Engineer: The target is acyl carrier protein from Pseudoalteromonas: MSVDRGNLTMLFVDTLKINDADLNKSFSESGGNSVLAMKFILRAKKESGLEIPMEWLFNNKPISQLIDDIHDLSL

The starting antibody Fv, numbered sequentially along its heavy (H:) and light (L:) chains, is: VH: EVQLVESGGGLVQPGGSLRLSCAASGFRFDRFSMNWVRQAPGKGLEWVGFIGSERNGGTTEYSTSVKGRFTISRDNSKNTLYLQMNSLRAEDTAVYYCARVGLAFAFDFWGQGTLVTVSS VL: DIQMTQSPSSLSASVGDRVTITCRASSSVDFLHWYQQKPGKAPKLLIYDVSNLESGVPSRFSGSGSGTDYTLTISSLQPEDFATYYCQQFYDNTYTFGQGTKLEIK

Folding the sequences together gives this model.
């Protein structure tokens, strides 16, 4: 099951309710919290079958790096 | 399907050492934090420690009851989690489980456990 | 370290009963989870982060609570629910389990 980076960007934008994809900020810096992290992970699992680790959304990595990491899960 | 299978349990004398393994399959093992949990016969669950994924720094944390005696490691090329137990004591007698971290840092998948008996 | 105290330590109940198990933390925690364990088996995740049911868990199980006091409720006890139940907390990169509550058939 493959997931392109554009779809991952849209999932972050939809989950975080942000108007532009400021990919250099972390999930937390973009307003993310544990509730939004669980929603994101559950939606990714439902739509793409991906199992995203909870801890990835609570590190200090930019969303752009998270997109790369998650894309690597789909390979 | 996610599977976790522990091995390496057995009888060991106090002061001895033992290494446990947890073989993982059905998921990207290298991406997930992993835990050891133990349960003495007829007793409750006791958290032993965890190791993070390499992408998140590979950090370890231990319960105070085992810190300095036990070491958690992983070999991502073999999809295997390890628990090195040194200076074993009678109170370390337990079934040892490995578990995967899931949503909210809960343990969503567990192995079936391996028995360690520390007795003279 | 945060201590987790479950009440009761054991209870007897009949099929169809409503059962409530409590878990008290010695201080506030970040996450609280519930696990079920049957004799000779590994624990199984029931509820994560207070009130979210794990996939495949029947809707008769529910969780609630905040701060230091949490509950697990079984609304209508079934024969397969006789087991030991554990709460678990996560705070400051460490985990603690409660001592367990053994639920027996009356």
């Amino acid at each position: 099951m493959s997931v392109d980076r554009g779809n991952l960007t849209m999932l972050f934008v939809d989950t975080l309710k942000i108007n532009d994809a400021d990919l250099n900020k972390s999930f937390s810096e973009s307003g993310g919290n544990s509730v939004l992290a669980m929603k994101f992970i559950l939606r990714a699992k439902k739509e793409s079958g991906l199992e995203i680790p909870m801890e990835w959304l609570f590190n200090n990595k930019p969303i752009s790096q998270l997109i790369d990491d998650i894309h690597d899960l789909s390979l | 399907e996610v599977q976790l299978v522990e091995s390496g349990g057995g009888l060991v004398q106090p002061g001895g050492s033992l290494r446990l393994s947890c073989a993982a399959s059905g998921f990207r093992f290298d991406r997930f934090s992993m835990n050891w949990v133990r349960q003495a016969p007829g007793k409750g669950l006791e958290w032993v420690g965890f190791i993070g994924s390499e992408r998140n720094g590979g950090t370890t944390e231990y319960s105070t009851s085992v810190k300095g005696r036990f070491t958690i490691s992983r070999d991502n090329s073999k999809n295997t989690l390890y628990l090195q137990m040194n200076s074993l004591r009678a109170e370390d007698t337990a079934v040892y489980y490995c578990a995967r971290v899931g949503l909210a840092f809960a343990f969503d998948f567990w192995g079936q456990g391996t028995l360690v008996t520390v007795s003279s | 370290d945060i201590q987790m105290t479950q009440s009761p330590s054991s209870l007897s109940a009949s099929v169809g009963d409503r059962v409530t198990i409590t878990c008290r933390a010695s201080s506030s925690v970040d996450f609280l989870h519930w696990y079920q364990q049957k004799p000779g088996k590994a624990p199984k995740l029931l509820i994560y982060d207070v009130s979210n049911l794990e996939s495949g868990v029947p809707s008769r199980f529910s969780g609630s609570g905040s701060g230091t006091d949490y509950t697990l409720t079984i609304s209508s006890l079934q024969p397969e629910d006789f087991a030991t139940y554990y709460c678990q907390q996560f705070y400051d990169n460490t985990y603690t389990f409660g001592q367990g509550t053994k639920l027996e058939i009356k």

Analyst: All structures and binding effects here are computed predictions, not measurements.

Engineer: The first trial is H:R55Y, in CDR-H2. The arginine touches the target's Trp56, hydrogen-bonds to Lys61 and forms a salt bridge with Asp69. Does the variant outperform the starting sequence?

Analyst: Yes, it is predicted to, and it becomes the parent sequence. Tyrosine hydrogen-bonds to Asp69 and lies against Trp56, Asn59, Lys61 and Leu66. That broader packing probably outweighs losing the salt bridge and a hydrogen bond from H:Asn56 to the target's Glu55.

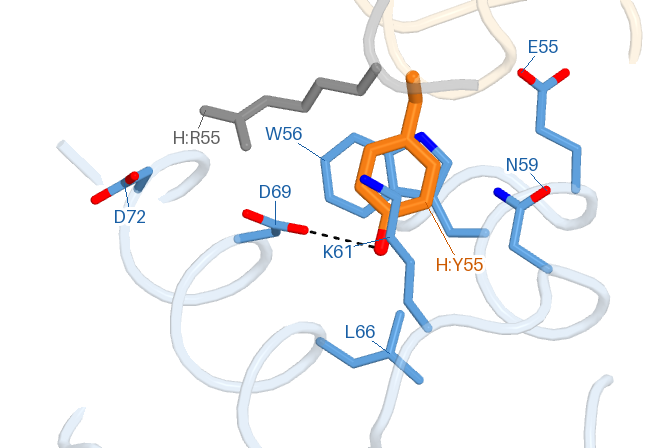
H:R55Y near Trp56, Leu66 and Asp69, with the old side chain gray, the new one orange and target residues blue. Dashes in these pictures mark polar contacts in a single prediction; the text counts only contacts that most of the models share.

Engineer: H:Arg28 hydrogen-bonds to the target's Leu73 backbone, and H:Ser53 to Glu55. How does predicted affinity change with H:R28W+H:S53G?

Analyst: It falls sharply, and no reliable pose emerges. Both polar contacts may be lost, but neither mutation can be blamed individually.

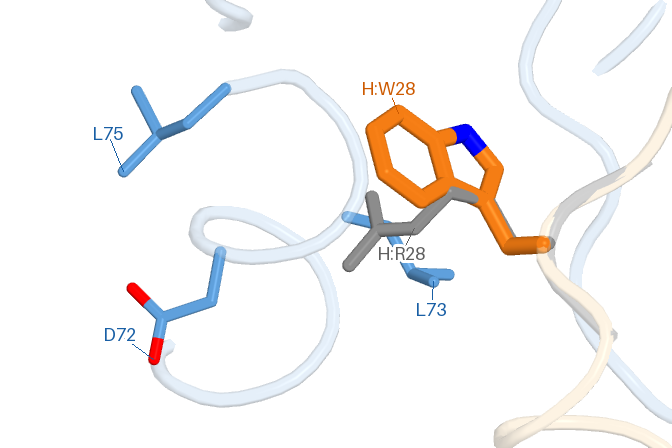
H:R28W overlaid on the earlier pose, near Asp72, Leu73 and Leu75.

Engineer: H:Arg100, in CDR-H3, forms a salt bridge with the target's Glu51. If the parent sequence acquires H:R100W, which way does binding move?

Analyst: Far downward, the prediction says, with the docking uncertain. A bulky, neutral ring cannot pair with Glu51's charge, which may explain it.

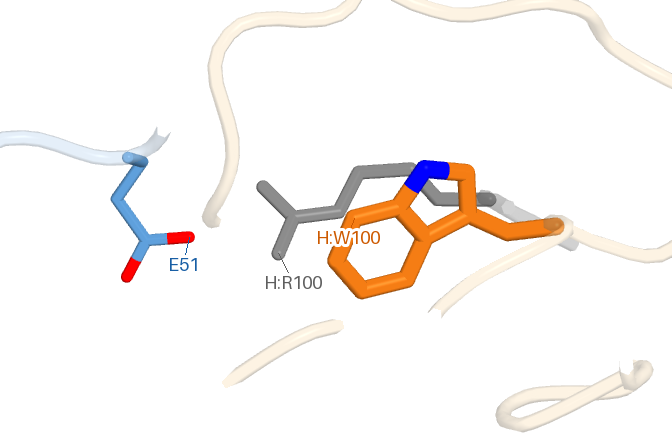
H:R100W beside Glu51.

Engineer: H:Tyr55 covers the target patch around Trp56 and Asp69, while H:Gly102 grazes Met54. Would H:Y55E+H:G102N bind any differently?

Analyst: Yes, much more weakly by prediction, without a dependable pose. Glutamate might repel Asp69, and asparagine might crowd the loop.

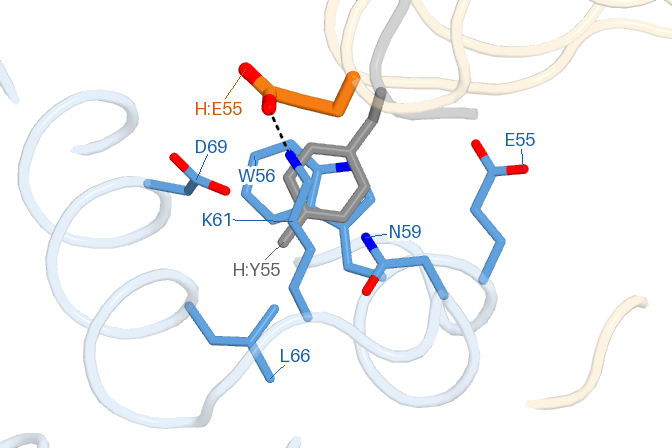
H:Y55E near Trp56, Lys61 and Asp69.

Engineer: H:Arg31 rests against the target's Trp56 and Leu73, and H:Ser33 hydrogen-bonds to Glu55. Does H:R31K+H:S33G beat the parent sequence?

Analyst: No, predicted performance is on par, so neither mutation is kept. Lysine preserves the packing and makes a backbone hydrogen bond to Trp56. Glycine hardly reaches Glu55, but H:Ser53 gains a backbone bond there, perhaps compensating.

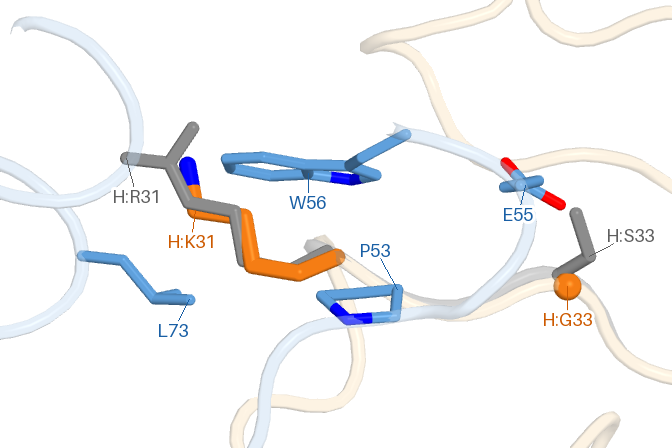
H:R31K+H:S33G near Glu55, Trp56 and Leu73.

Engineer: L:Asp49 lies against the target's Met38. What happens to predicted affinity with L:D49G?

Analyst: It falls. Glycine makes no lasting contact, and the interface apparently shifts: contacts with Met38 rearrange, those with Leu73 are lost, and H:Asp108 comes near the like-charged Glu51.

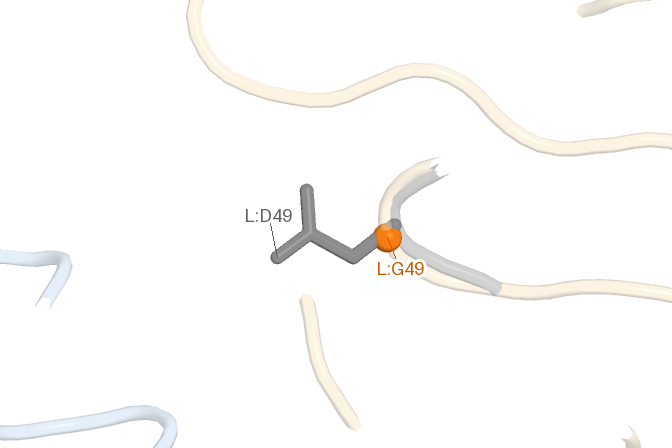
L:D49G, with the old binder overlaid on the new pose and no target residue close enough to draw.

Engineer: H:Tyr55 sits by the target's Trp56 and Asp69, and H:Phe105 against Met54 and Glu55. Where would H:Y55R+H:F105H take binding?

Analyst: Steeply downward, most likely, with no trustworthy pose. The starting design docks with arginine at H:55, so the more polar histidine is a suspect, though it is not isolated.

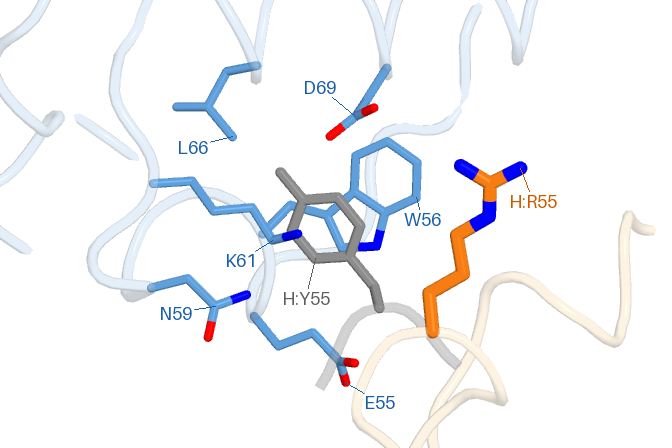
H:Y55R overlaid on the earlier pose, near Trp56 and Asp69.

Engineer: Would H:F105I alone, replacing the ring against Met54 and Glu55, alter binding?

Analyst: Yes, it is expected to be far weaker, and the complex cannot be modelled reliably. Being hydrophobic seems insufficient here; the large, flat ring probably matters.

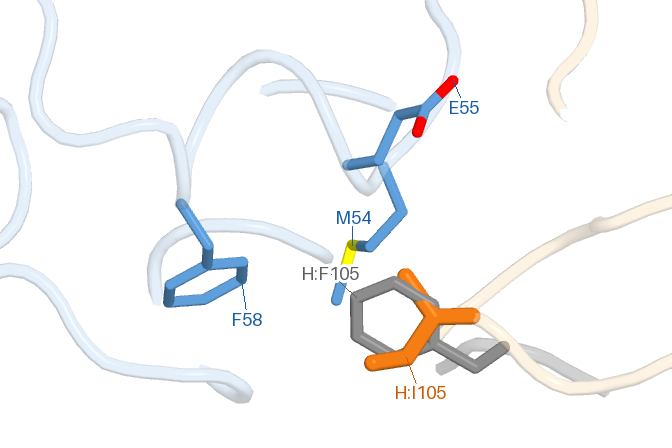
H:F105I near Met54, Glu55 and Phe58.

Engineer: H:Phe32 contacts the target's Glu51 and Pro53, and H:Phe105 contacts Met54 and Glu55. Does H:F32Y+H:F105L outperform the parent sequence?

Analyst: No, it is predicted to underperform badly, with its placement unresolved. That fits a need for phenylalanine at H:105, but leaves the tyrosine's effect unknown.

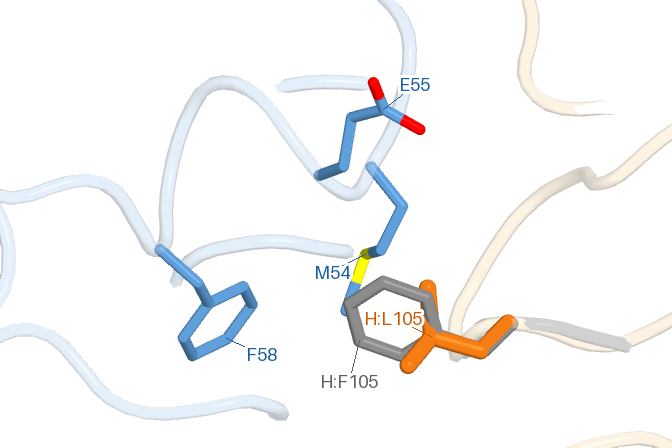
H:F105L overlaid on the earlier pose, near Met54, Glu55 and Phe58.

Engineer: H:Arg100 pairs with the target's Glu51, and L:Asp49 touches Met38. How does predicted affinity respond to H:R100S+L:D49L?

Analyst: It drops steeply, and no convincing pose appears. Serine, like tryptophan, removes the positive charge facing Glu51, though the leucine may contribute too.

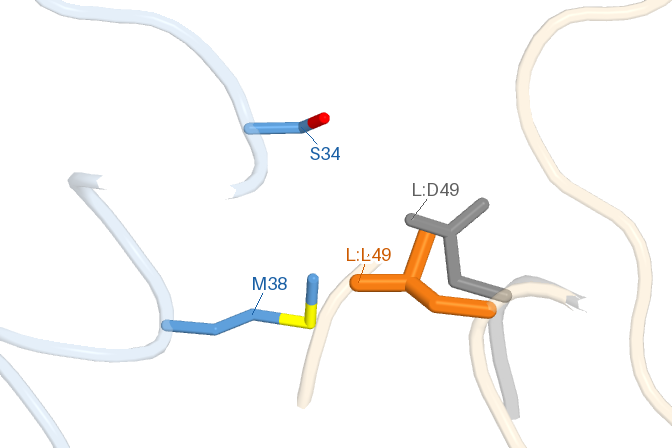
L:D49L overlaid on the earlier pose, near Ser34 and Met38.

Engineer: Suppose the parent sequence acquires H:F32W, changing the CDR-H1 ring against Glu51 and Pro53. Which way does binding go?

Analyst: Upward, most likely, and the mutation is carried forward. Tryptophan keeps both contacts and reaches the target's Ile52, so its larger face probably covers this stretch better.

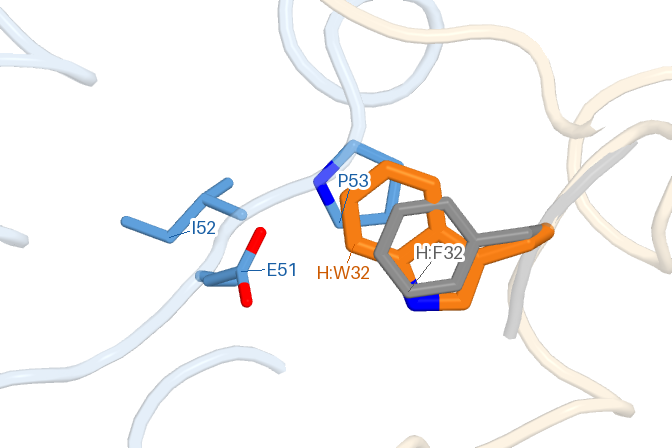
H:F32W near Glu51, Ile52 and Pro53.

Engineer: L:Phe31 leans on the target's Ser34. Would L:F31L bind any differently?

Analyst: Essentially no differently in the prediction, so the parent sequence stays. Leucine only brushes Ser34, suggesting the ring adds little.

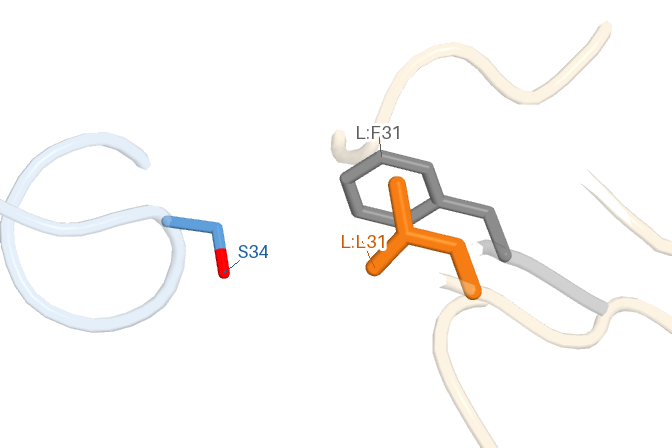
L:F31L beside Ser34.

Engineer: H:Trp32 spans the target's Glu51, Ile52 and Pro53, and L:Asp49 meets Met38. Is H:W32I+L:D49M better than the parent sequence?

Analyst: No, it is predicted to be far worse. Methionine reaches Ser34, Val35 and Met38, but isoleucine retains only Pro53. H:Arg100 loses its salt bridge, and contacts with Trp56 and Leu73 loosen. The missing ring is a plausible cause, though either mutation could shift the interface.

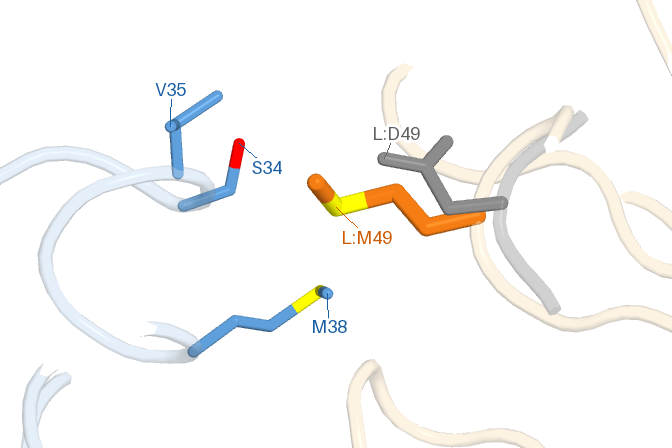
L:D49M near Ser34, Val35 and Met38.

Engineer: H:Arg31 touches the target's Trp56 and Leu73, with a backbone hydrogen bond to Trp56. What does H:R31K alone do to predicted affinity?

Analyst: It rises, and lysine joins the parent sequence. The contacts are unchanged, so they do not explain the gain.

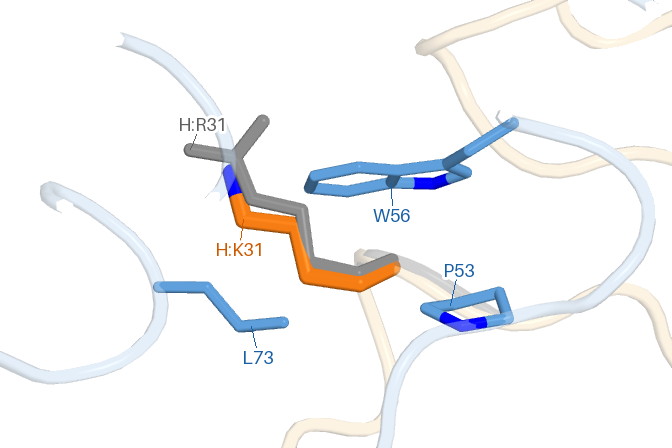
H:R31K near Pro53, Trp56 and Leu73.

Engineer: H:Ala104 skims the target's Met38 and Met54, and L:Phe31 touches Ser34. With H:A104G+L:F31L, which direction would binding move?

Analyst: Upward, by prediction, and both are kept. Each new residue makes only faint contact, while H:Ser53 gains a backbone bond to Glu55 and H:Tyr55 leaves Asn59. L:F31L was neutral earlier, so glycine may help the loop settle, but it is not tried alone.

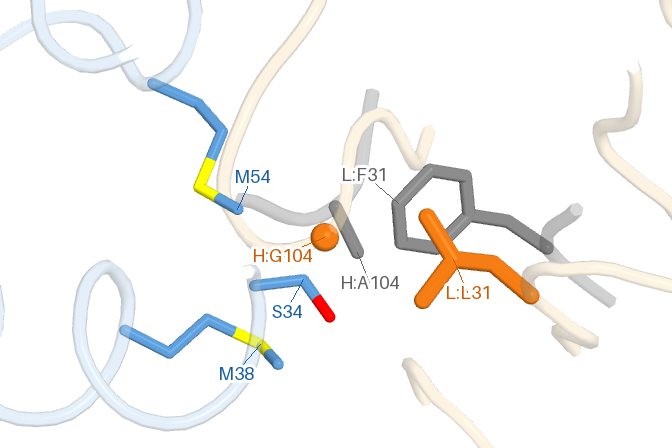
H:A104G+L:F31L near Ser34, Met38 and Met54.

Engineer: H:Lys31 lies against the target's Trp56 and Leu73, and H:Ser33 hydrogen-bonds to Glu55. Would H:K31I+H:S33R change binding?

Analyst: Yes, it is modelled as stronger, and both enter the parent sequence. Isoleucine keeps the old contacts and adds Pro53, while arginine forms a salt bridge with Glu55. H:Trp32 loses Ile52, and L:Leu31 settles against Ser34. A hydrophobe on a nonpolar patch and a matched charge are both plausible gains, so the credit cannot be divided.

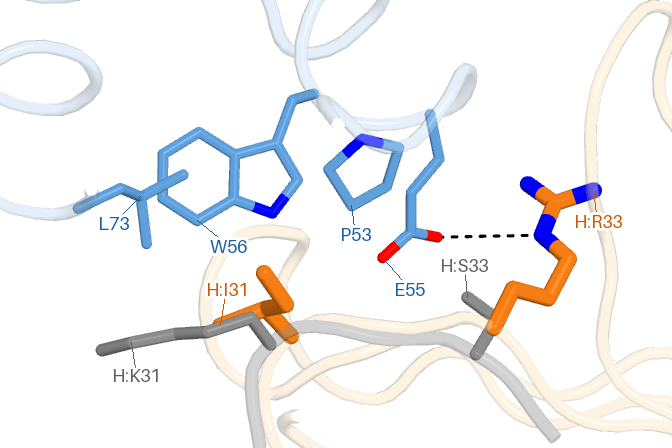
H:K31I+H:S33R near Pro53, Glu55, Trp56 and Leu73.

Engineer: H:Ser53 hydrogen-bonds to the target's Glu55 through both side chain and backbone. Does H:S53I outperform the parent sequence?

Analyst: No, it is predicted to underperform. Isoleucine keeps the backbone bond and touches Glu55 and Trp56, but has no hydroxyl to offer. Its bulk may also disturb neighbors, since H:Ile31 loses its bond to Trp56 and H:Phe105 its contact with Glu55.

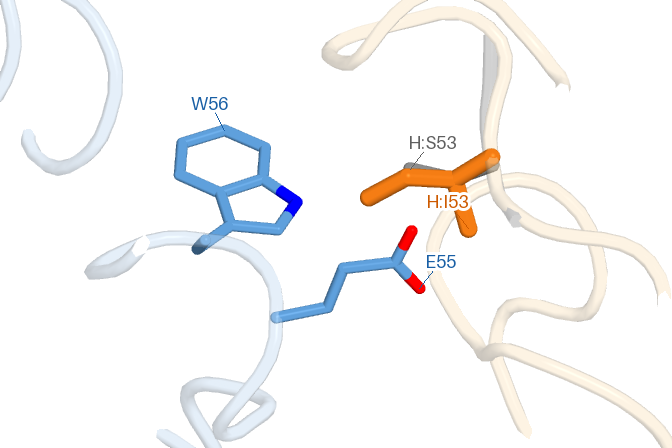
H:S53I near Glu55 and Trp56.

Engineer: Which design comes out best overall?

Analyst: The one carrying H:R31I+H:F32W+H:S33R+H:R55Y+H:A104G+L:F31L, predicted to bind far better than the start, with a confidently modelled interface: VH: EVQLVESGGGLVQPGGSLRLSCAASGFRFDIWRMNWVRQAPGKGLEWVGFIGSEYNGGTTEYSTSVKGRFTISRDNSKNTLYLQMNSLRAEDTAVYYCARVGLGFAFDFWGQGTLVTVSS VL: DIQMTQSPSSLSASVGDRVTITCRASSSVDLLHWYQQKPGKAPKLLIYDVSNLESGVPSRFSGSGSGTDYTLTISSLQPEDFATYYCQQFYDNTYTFGQGTKLEIK

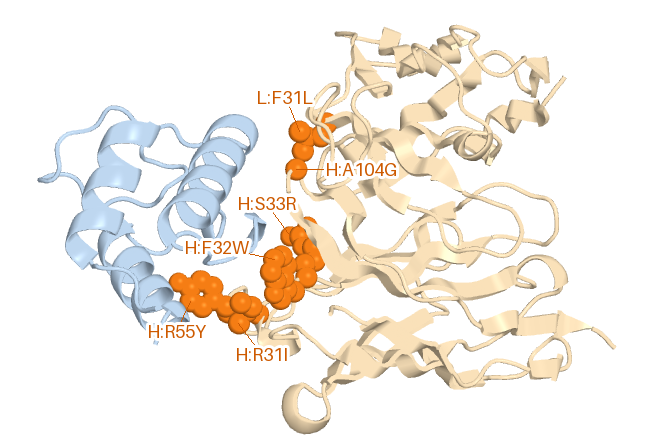
The final complex, with the target pale blue, the binder pale orange and side chains that differ from the start as orange spheres.

Engineer: So what does this target want from a binder?

Analyst: The predictions favor broad rings along its stretch from Glu51 to Phe58 and the neighboring helix: tryptophan at H:32 against Pro53, phenylalanine at H:105 against Met54 and Phe58, and tyrosine at H:55 against Trp56 and Leu66, bonding to Asp69. Isoleucine at H:31 suits Pro53, Trp56 and Leu73.

The target's Glu55 is a polar hub, met by H:Arg33, H:Ser53 and H:Asn56. Arginine is also favored at H:100, although its salt bridge to Glu51 is not evident in the final model. H:Arg28 holds the Leu73 backbone, while H:Leu103, L:Tyr48 and L:Asp49 gather around Met38. Glycine fits at H:104, and L:31 accepts leucine or phenylalanine.

The predictions argue against replacing H:Phe105 or H:Arg100, putting a bulky hydrophobe at H:53, or stripping the side chain from L:49. On the weaker evidence of paired mutations, they also disfavor an acid at H:55 and losing the ring at H:32.